The target is a putative phage head-tail adaptor from Peptostreptococcus, possibly a single domain of it.

Target sequence: MKRLDDVIELLQVEITSDKELNQIKKHKSAEVFCKVDSVSRGEIYNAAITGLRPTYTITMNEFEYSGESEIKYNGQLYSVLRTYKKDDYIELTVGGKLGKID

Starting binder sequence: SKKEIKKLKKKAESFIETAEDIIERYDVDDDEPKEILDEMKRILKEASDDPEDIKEVIKILKEKALEILRIAKAEKENQ

In silico complex, binder last:
């Protein structure tokens, strides 16, 4: 219920321009504790409508989320498809990387 | 305010709960994770009611909980 005993990496693209060169893209990651569940039947139905394919619902402490659009879980990359704040937690619905959507 | 302090302490406590759950779930034999957990509890107990102090404690407790997880995982991978 409130057992956040799993871990994901929140991934953030950081752009710096600390030189005379062009902008430099960097990827930052931060490990955060979370609970990982399979997506609900409602989320699967929305995927059929929107063309997105959710895989997990990830619950984590809201104060640790900064709007990251990608996460890594068990070595695999997932996109954050939507978020929902509740109390001190935030739920991330994440899906497998779809690549280019037709 | 009292509400802010209570909320910050709840965040700090969540990392202690997470560390306890990890130690139980991984059935940790090493003493080091348990010693880190005891230190986490002391750090929170000794924190003042200054919100900035509690915010720093939260960062410290998160890092220690992650350290406990790394040790637990390394023990499992060796067996």
């Amino acid at each position: 219920m409130k057992r956040l005993d799993d871990v994901i990496e929140l991934l953030q693209v950081e752009i710096t321009s600390d030189k005379e060169l062009n902008q430099i893209k960097k990827h930052k990651s931060a490990e955060v504790f979370c609970k990982v569940d399979s997506v609900s039947r409602g989320e699967i139905y929305n995927a059929a409508i929107t063309g997105l394919r959710p895989t997990y619902t990830i619950t984590m402490n809201e104060f640790e989320y900064s709007g990251e659009s990608e996460i890594k879980y068990n070595g695999q990359l997932y996109s954050v498809l939507r978020t929902y704040k509740k109390d001190d937690y935030i739920e991330l619905t994440v899906g497998g990387k779809l690549g280019k959507i037709d | 305010s009292k509400k802010e302090i209570k909320k910050l302490k709840k965040k700090a406590e969540s990392f202690i709960e997470t560390a306890e759950d990890i130690i139980e779930r991984y059935d940790v034999d090493d003493d080091e994770p348990k010693e880190i957990l005891d230190e986490m509890k002391r750090i929170l107990k000794e924190a003042s009611d200054d919100p900035e102090d509690i915010k720093e404690v939260i960062k410290i407790l998160k890092e220690k909980a992650l350290e406990i997880l790394r040790i637990a995982k390394a023990e499992k991978e060796n067996q």

All structures and outcomes described here are computed rather than measured, so real binding may differ.

## Variant 1: positions 25 and 65

The binder replacements under evaluation are Arg25 to Lys and Ala65 to Val, and the result is predicted to bind far more loosely than the starting design, which serves as the reference until a variant betters it. In the reference, Arg25 on helix 1 forms a salt bridge with target Asp5, and Ala65 on helix 3 rests against target Phe33. The variant cannot be placed reliably on the target. A branched valine may crowd Phe33, but neither replacement is tested alone, and both are dropped.

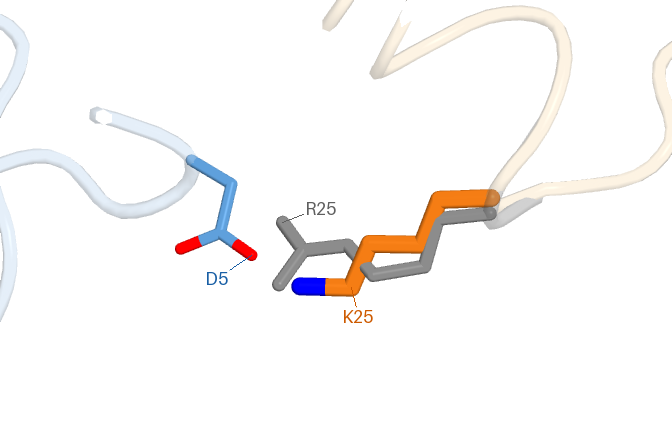
Binder Arg25 to Lys beside target Asp5, with the old side chain in gray, the new one in orange and the target in blue. These views use one predicted model apiece and draw its polar contacts as dashes; the discussion ignores those that don't recur across predictions.

## Variant 2: positions 18 and 66

The complex carrying Thr18 to Trp and Leu66 to Val is predicted to be much weaker than the reference. Both original side chains touch target Phe33, and Leu66 also meets target Glu31. No dependable arrangement emerges for the variant. Tryptophan may be too bulky here, or valine too short, and neither is kept.

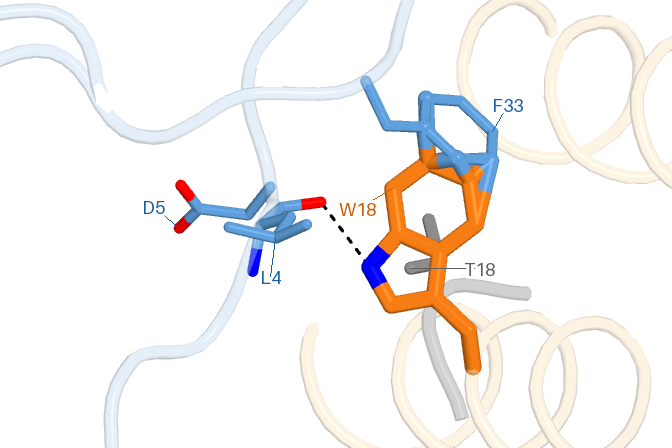
Binder Thr18 to Trp, with target Leu4, Asp5 and Phe33.

## Variant 3: positions 21 and 58

Under Asp21 to Gln and Ile58 to Leu, binding is expected to be essentially unaffected. Gln21 still lies against target Arg3 but gives up the aspartate's salt bridge, and Leu58 only grazes target Phe63, where isoleucine sits snugly. Neither original interaction seems decisive, and the reference stays.

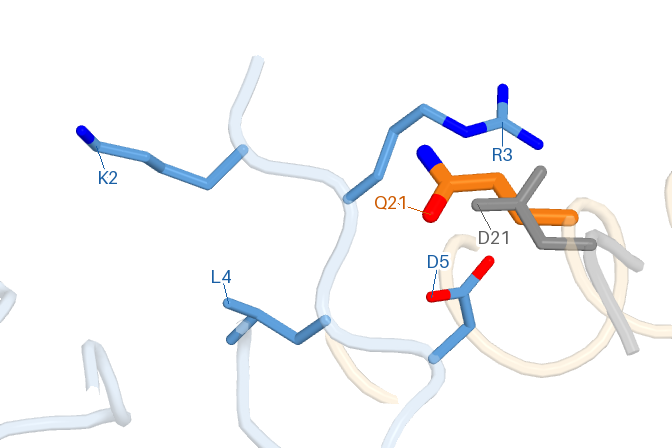
Binder Asp21 to Gln, with target Lys2, Arg3, Leu4 and Asp5.

## Variant 4: positions 18 and 62

With Thr18 to Lys and Lys62 to Arg, the binder is predicted to hold the target less firmly. Lys18 keeps the contact with target Phe33, adding a hydrogen bond to the target's Leu4 backbone and a salt bridge to its Asp5. Arg62 still pairs with target Glu64 and now touches target Val32, but loses lysine's hydrogen bond to the target's Glu31 backbone. Elsewhere, binder Lys10 loses its salt bridge to target Asp88, and Arg25 its close packing with target Asp5. The losses apparently outweigh the gains, and the pair is discarded.

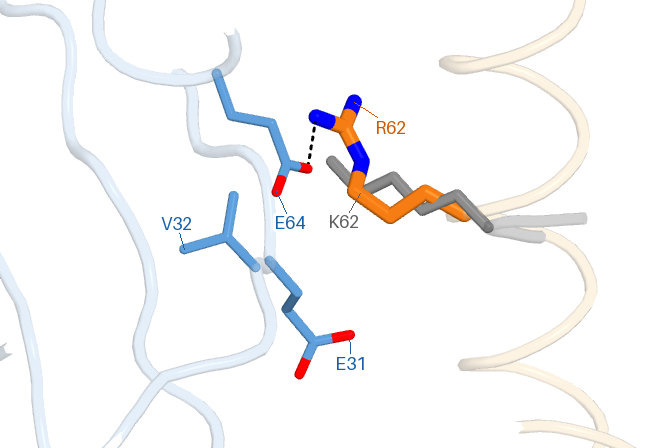
Binder Lys62 to Arg, with target Glu31, Val32 and Glu64.

## Variant 5: positions 17 and 70

Here Glu17 to Trp and Arg70 to Asn are evaluated, and the modelled binder is about as tight as the reference. Trp17 reaches target Met1, whereas glutamate has no stable partner, and Asn70 gives up a faint contact with target Glu31. Both positions look peripheral, and neither replacement is carried forward.

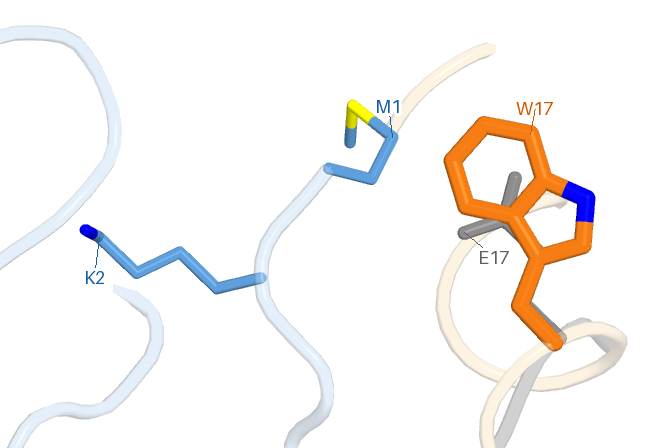
Binder Glu17 to Trp, with target Met1 and Lys2.

## Variant 6: positions 15 and 22

The complex with Phe15 to Pro and Ile22 to Glu is computed to be far weaker than the reference. Originally, Phe15 lies against target Phe33 and Phe63, and Ile22 also meets Phe33; the variant has no trustworthy placement. Proline tends to break helices, and glutamate brings charge to a nonpolar contact, so either could be responsible. Both are dropped.

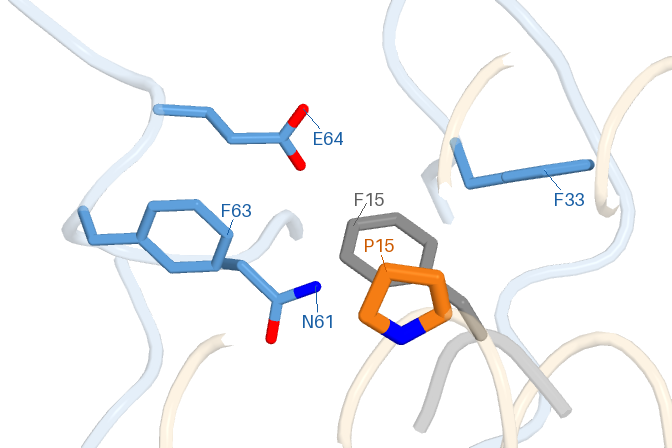
Binder Phe15 to Pro, with target Phe33, Asn61, Phe63 and Glu64.

## Variant 7: positions 25 and 58

Under Arg25 to Tyr and Ile58 to Thr, the predicted interaction is about unchanged. Tyr25 merely brushes target Asp5, without arginine's salt bridge, and Thr58 has no lasting contact with target Phe63. As in variant 3, weakening the contact at position 58 seems to cost little. The reference stands.

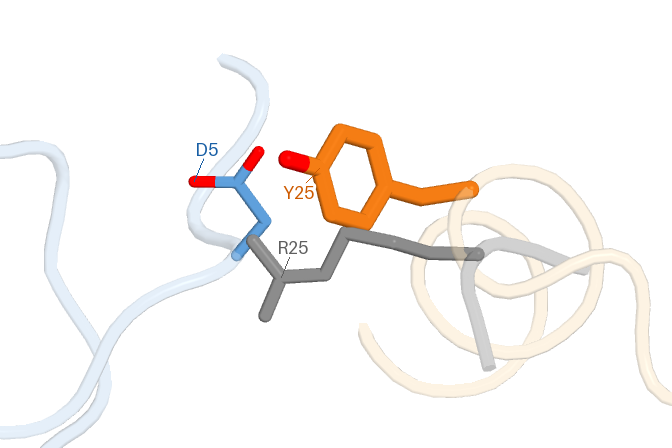
Binder Arg25 to Tyr, with target Asp5.

## Variant 8: position 62

With Lys62 to Met alone, the binder is expected to hold the target far less firmly. Lysine's charged tip bonds to both the target's Glu31 backbone and its Glu64 side chain, while the methionine variant finds no convincing binding position. Methionine has a similar shape but can make neither bond, which suggests that the tip matters. Lysine stays.

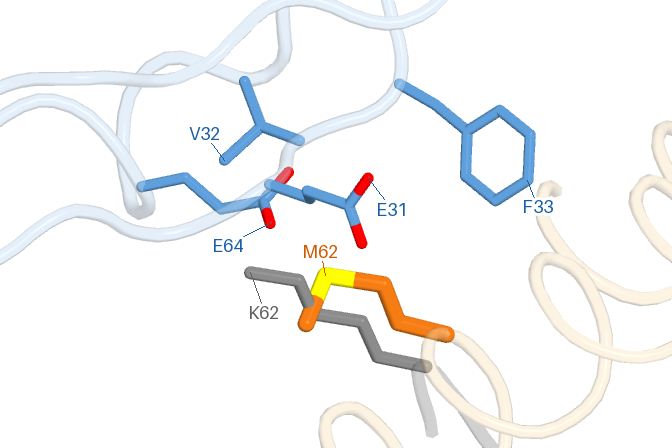
Binder Lys62 to Met, with target Glu31, Val32, Phe33 and Glu64.

## Variant 9: positions 11 and 15

The pair under evaluation is Lys11 to Arg and Phe15 to Gln, and it yields a looser predicted binder than the reference. Arg11 leaves target Phe63 for hydrogen bonds with the target's Asn61 and Asp88 backbone and a contact with its Tyr89. It also forms a salt bridge to Asp88, while binder Lys10 loses its own. Gln15 keeps target Phe33 but not Phe63. Binder Lys62 and Leu66 gain contacts with target Phe33 and Val7, respectively. Uncovering Phe63 plausibly costs more than all these additions repay, and the pair is set aside.

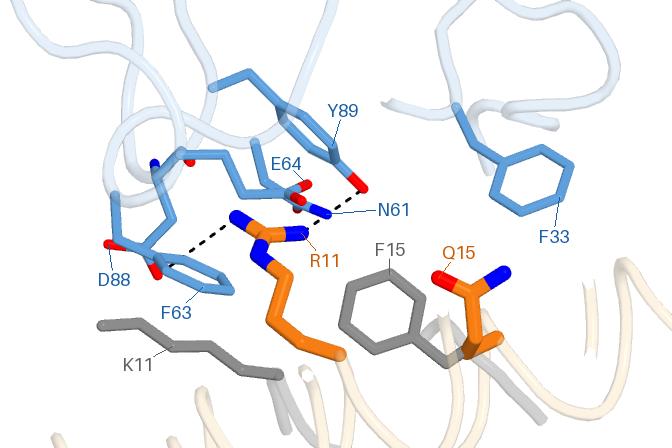
Binder Lys11 to Arg and Phe15 to Gln, with target Phe33, Asn61, Phe63, Glu64, Asp88 and Tyr89.

## Variant 10: position 62

The complex with only Lys62 to Arg is predicted to be much weaker than the reference. Lysine's links to target Glu31 and Glu64 give way to a placement too uncertain to interpret. Since arginine is also positive, charge alone appears insufficient; its broad, flat end may fit less well than lysine's compact one. Lysine is retained.

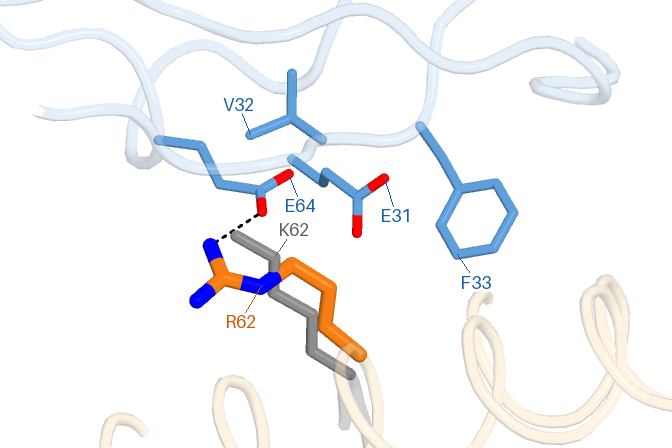
Binder Lys62 to Arg, with target Glu31, Val32, Phe33 and Glu64.

## Variant 11: positions 66 and 70

Under Leu66 to Ile and Arg70 to Gln, binding is expected to be disfavoured. Ile66 meets target Glu31 and Phe33 as leucine does, and Gln70 skims Glu31 as arginine does. The contacts do not explain the decline, and the reference is unchanged.

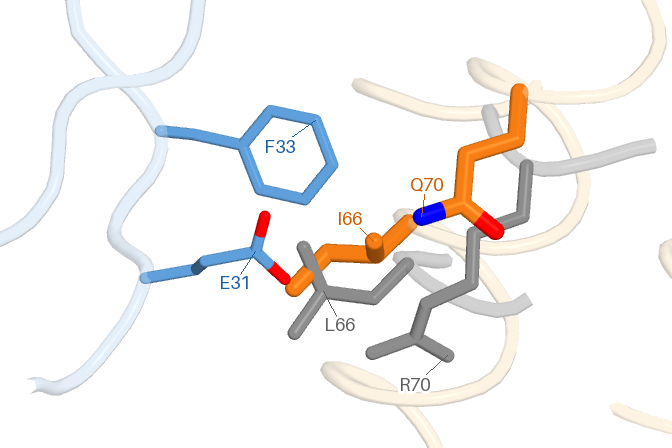
Binder Leu66 to Ile and Arg70 to Gln, with target Glu31 and Phe33.

## Variant 12: positions 62 and 73

With Lys62 to His and Lys73 to Arg, the modelled binder holds the target far less firmly. Its position is too uncertain to assign contacts. Lys73 has no regular partner in the reference, so suspicion falls on the shorter, mostly neutral histidine, which probably cannot reproduce lysine's bonds to target Glu31 and Glu64. Neither replacement is kept.

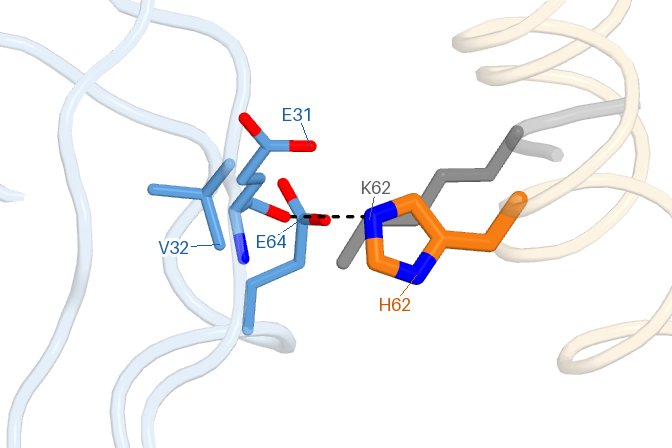
Binder Lys62 to His, with target Glu31, Val32 and Glu64.

## Variant 13: positions 18 and 62

This time Thr18 to Ser and Lys62 to Arg are evaluated, and the binder is predicted to be looser than the reference. Ser18 keeps target Phe33 and adds a hydrogen bond to the target's Leu4 backbone. Arg62 retains both polar links to target Glu31 and Glu64, but not lysine's close packing against Glu64. Target Asp88 loses its salt bridge with binder Lys10 and touches binder Lys11. The decline is milder than with Arg62 alone, hinting that serine compensates in part, but the pair is dropped.

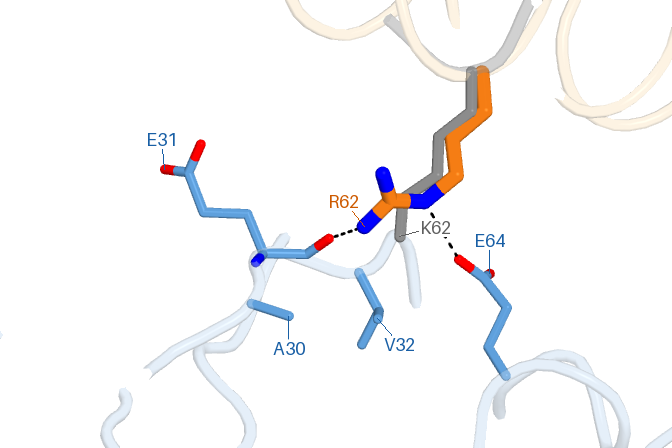
Binder Lys62 to Arg, with target Ala30, Glu31, Val32 and Glu64.

## Variant 14: positions 15 and 70

The complex carrying Phe15 to Tyr and Arg70 to Ile is computed to be less tight than the reference. Tyr15 preserves the contacts with target Phe33 and Phe63 and adds a hydrogen bond to target Glu64, while Ile70 loses a marginal contact with target Glu31. Taking the tyrosine hydroxyl out of water may cost more than its bond returns, though that effect is not isolated. Both are discarded.

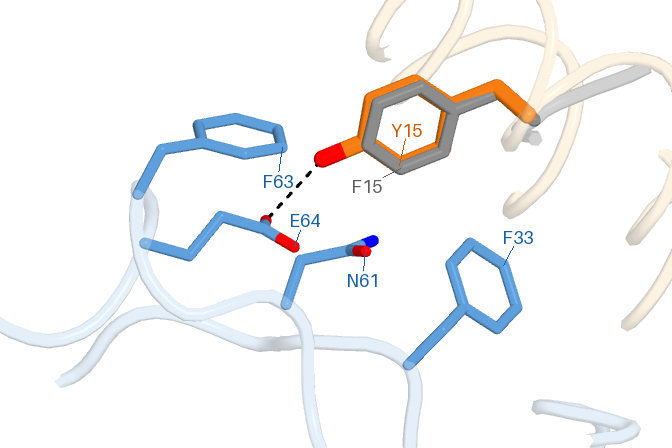
Binder Phe15 to Tyr, with target Phe33, Asn61, Phe63 and Glu64.

## Variant 15: positions 22 and 69

Under Ile22 to Val and Leu69 to Ala, interaction with the target is predicted to be favoured. Position 22 shifts from target Phe33 to target Asp5, position 69 shifts from target Val7 to Phe33, and binder Leu66 picks up Val7. The smaller side chains may let the helices settle more comfortably around Phe33. The pair shares the credit, and this variant becomes the reference.

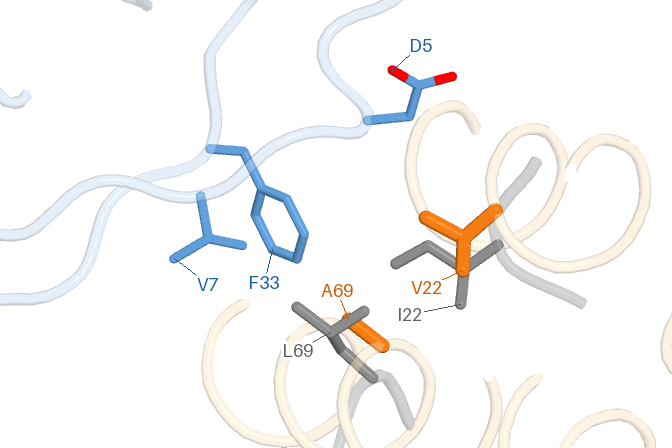
Binder Ile22 to Val and Leu69 to Ala, with target Asp5, Val7 and Phe33.

## Variant 16: positions 11 and 25

With Lys11 to Asn and Arg25 to Lys, the binder is expected to hold the target more firmly than the new reference. Asn11 maintains the contact with target Phe63. Lys25 keeps arginine's packing and salt bridge with target Asp5 and adds a hydrogen bond to its backbone, while binder Ser14 gains one to target Asn61. These bonds may explain the gain, and both replacements join the reference. Lys25 also appears in variant 1, making Val65 the likelier culprit there, although the surrounding sequence differs.

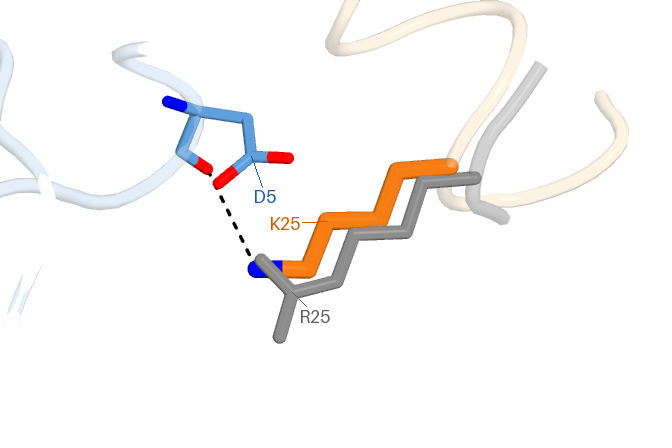
Binder Arg25 to Lys, with target Asp5.

## Variant 17: position 18

The complex with Thr18 to Ser alone is predicted to be tighter than the reference. Like threonine, serine touches target Phe33, but it also hydrogen-bonds to the target's Leu4 backbone, as in variant 13. Removing the methyl group may free the hydroxyl to approach that backbone. Here the gain belongs to a single replacement, which is kept.

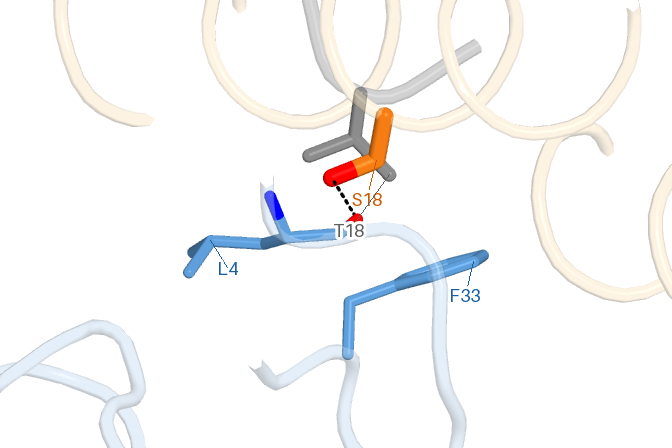
Binder Thr18 to Ser, with target Leu4 and Phe33.

## What the predictions favour

Variant 17 is the best design overall, with far better predicted binding than the start. It carries Lys11 to Asn, Thr18 to Ser, Ile22 to Val, Arg25 to Lys and Leu69 to Ala.

Final binder sequence: SKKEIKKLKKNAESFIESAEDVIEKYDVDDDEPKEILDEMKRILKEASDDPEDIKEVIKILKEKALEIARIAKAEKENQ

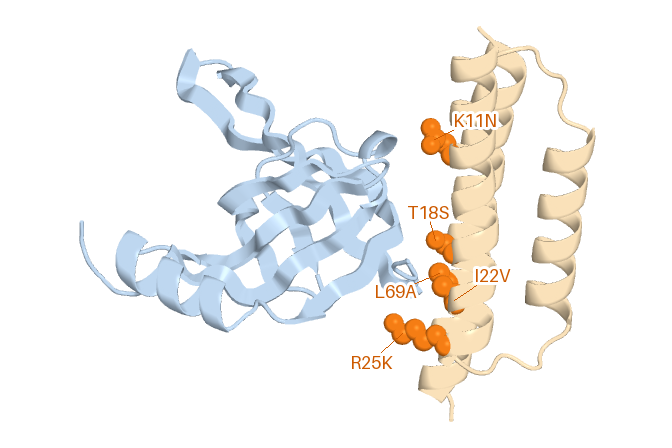
The whole final complex, with the target in pale blue, the binder in pale orange and side chains that differ from the start as orange spheres.

The predictions favour a binder that covers the target's Phe33 and Phe63. Phenylalanine at binder position 15 spans both rings, with Asn11 also against Phe63. Around Phe33, the preferred set is Leu66 together with small side chains: Ser18, Ala65 and Ala69, the last introduced along with Val22.

Around this patch, the favoured polar residues reach the target's backbone. Ser18 bonds to target Leu4, and Lys25 to target Asp5 while also forming salt bridges with Asp5 and Asp6. Lys62 bonds to the target's Glu31 backbone and pairs with its Glu64, and every variant replacing this lysine fares worse. Complementary charges complete the modelled interface, with binder Lys7 and Lys10 at target Asp88 and binder Asp21 and Glu24 at target Arg3, although position 21, like 17 and 58, appears tolerant.

The predictions argue against replacing Lys62, even with arginine. Less certainly, since the evidence comes from paired replacements, they discourage replacing Phe15 or Leu66, adding bulk at positions 18 or 65, placing a negative charge at 22, and trading coverage of target Phe63 for extra polar bonds.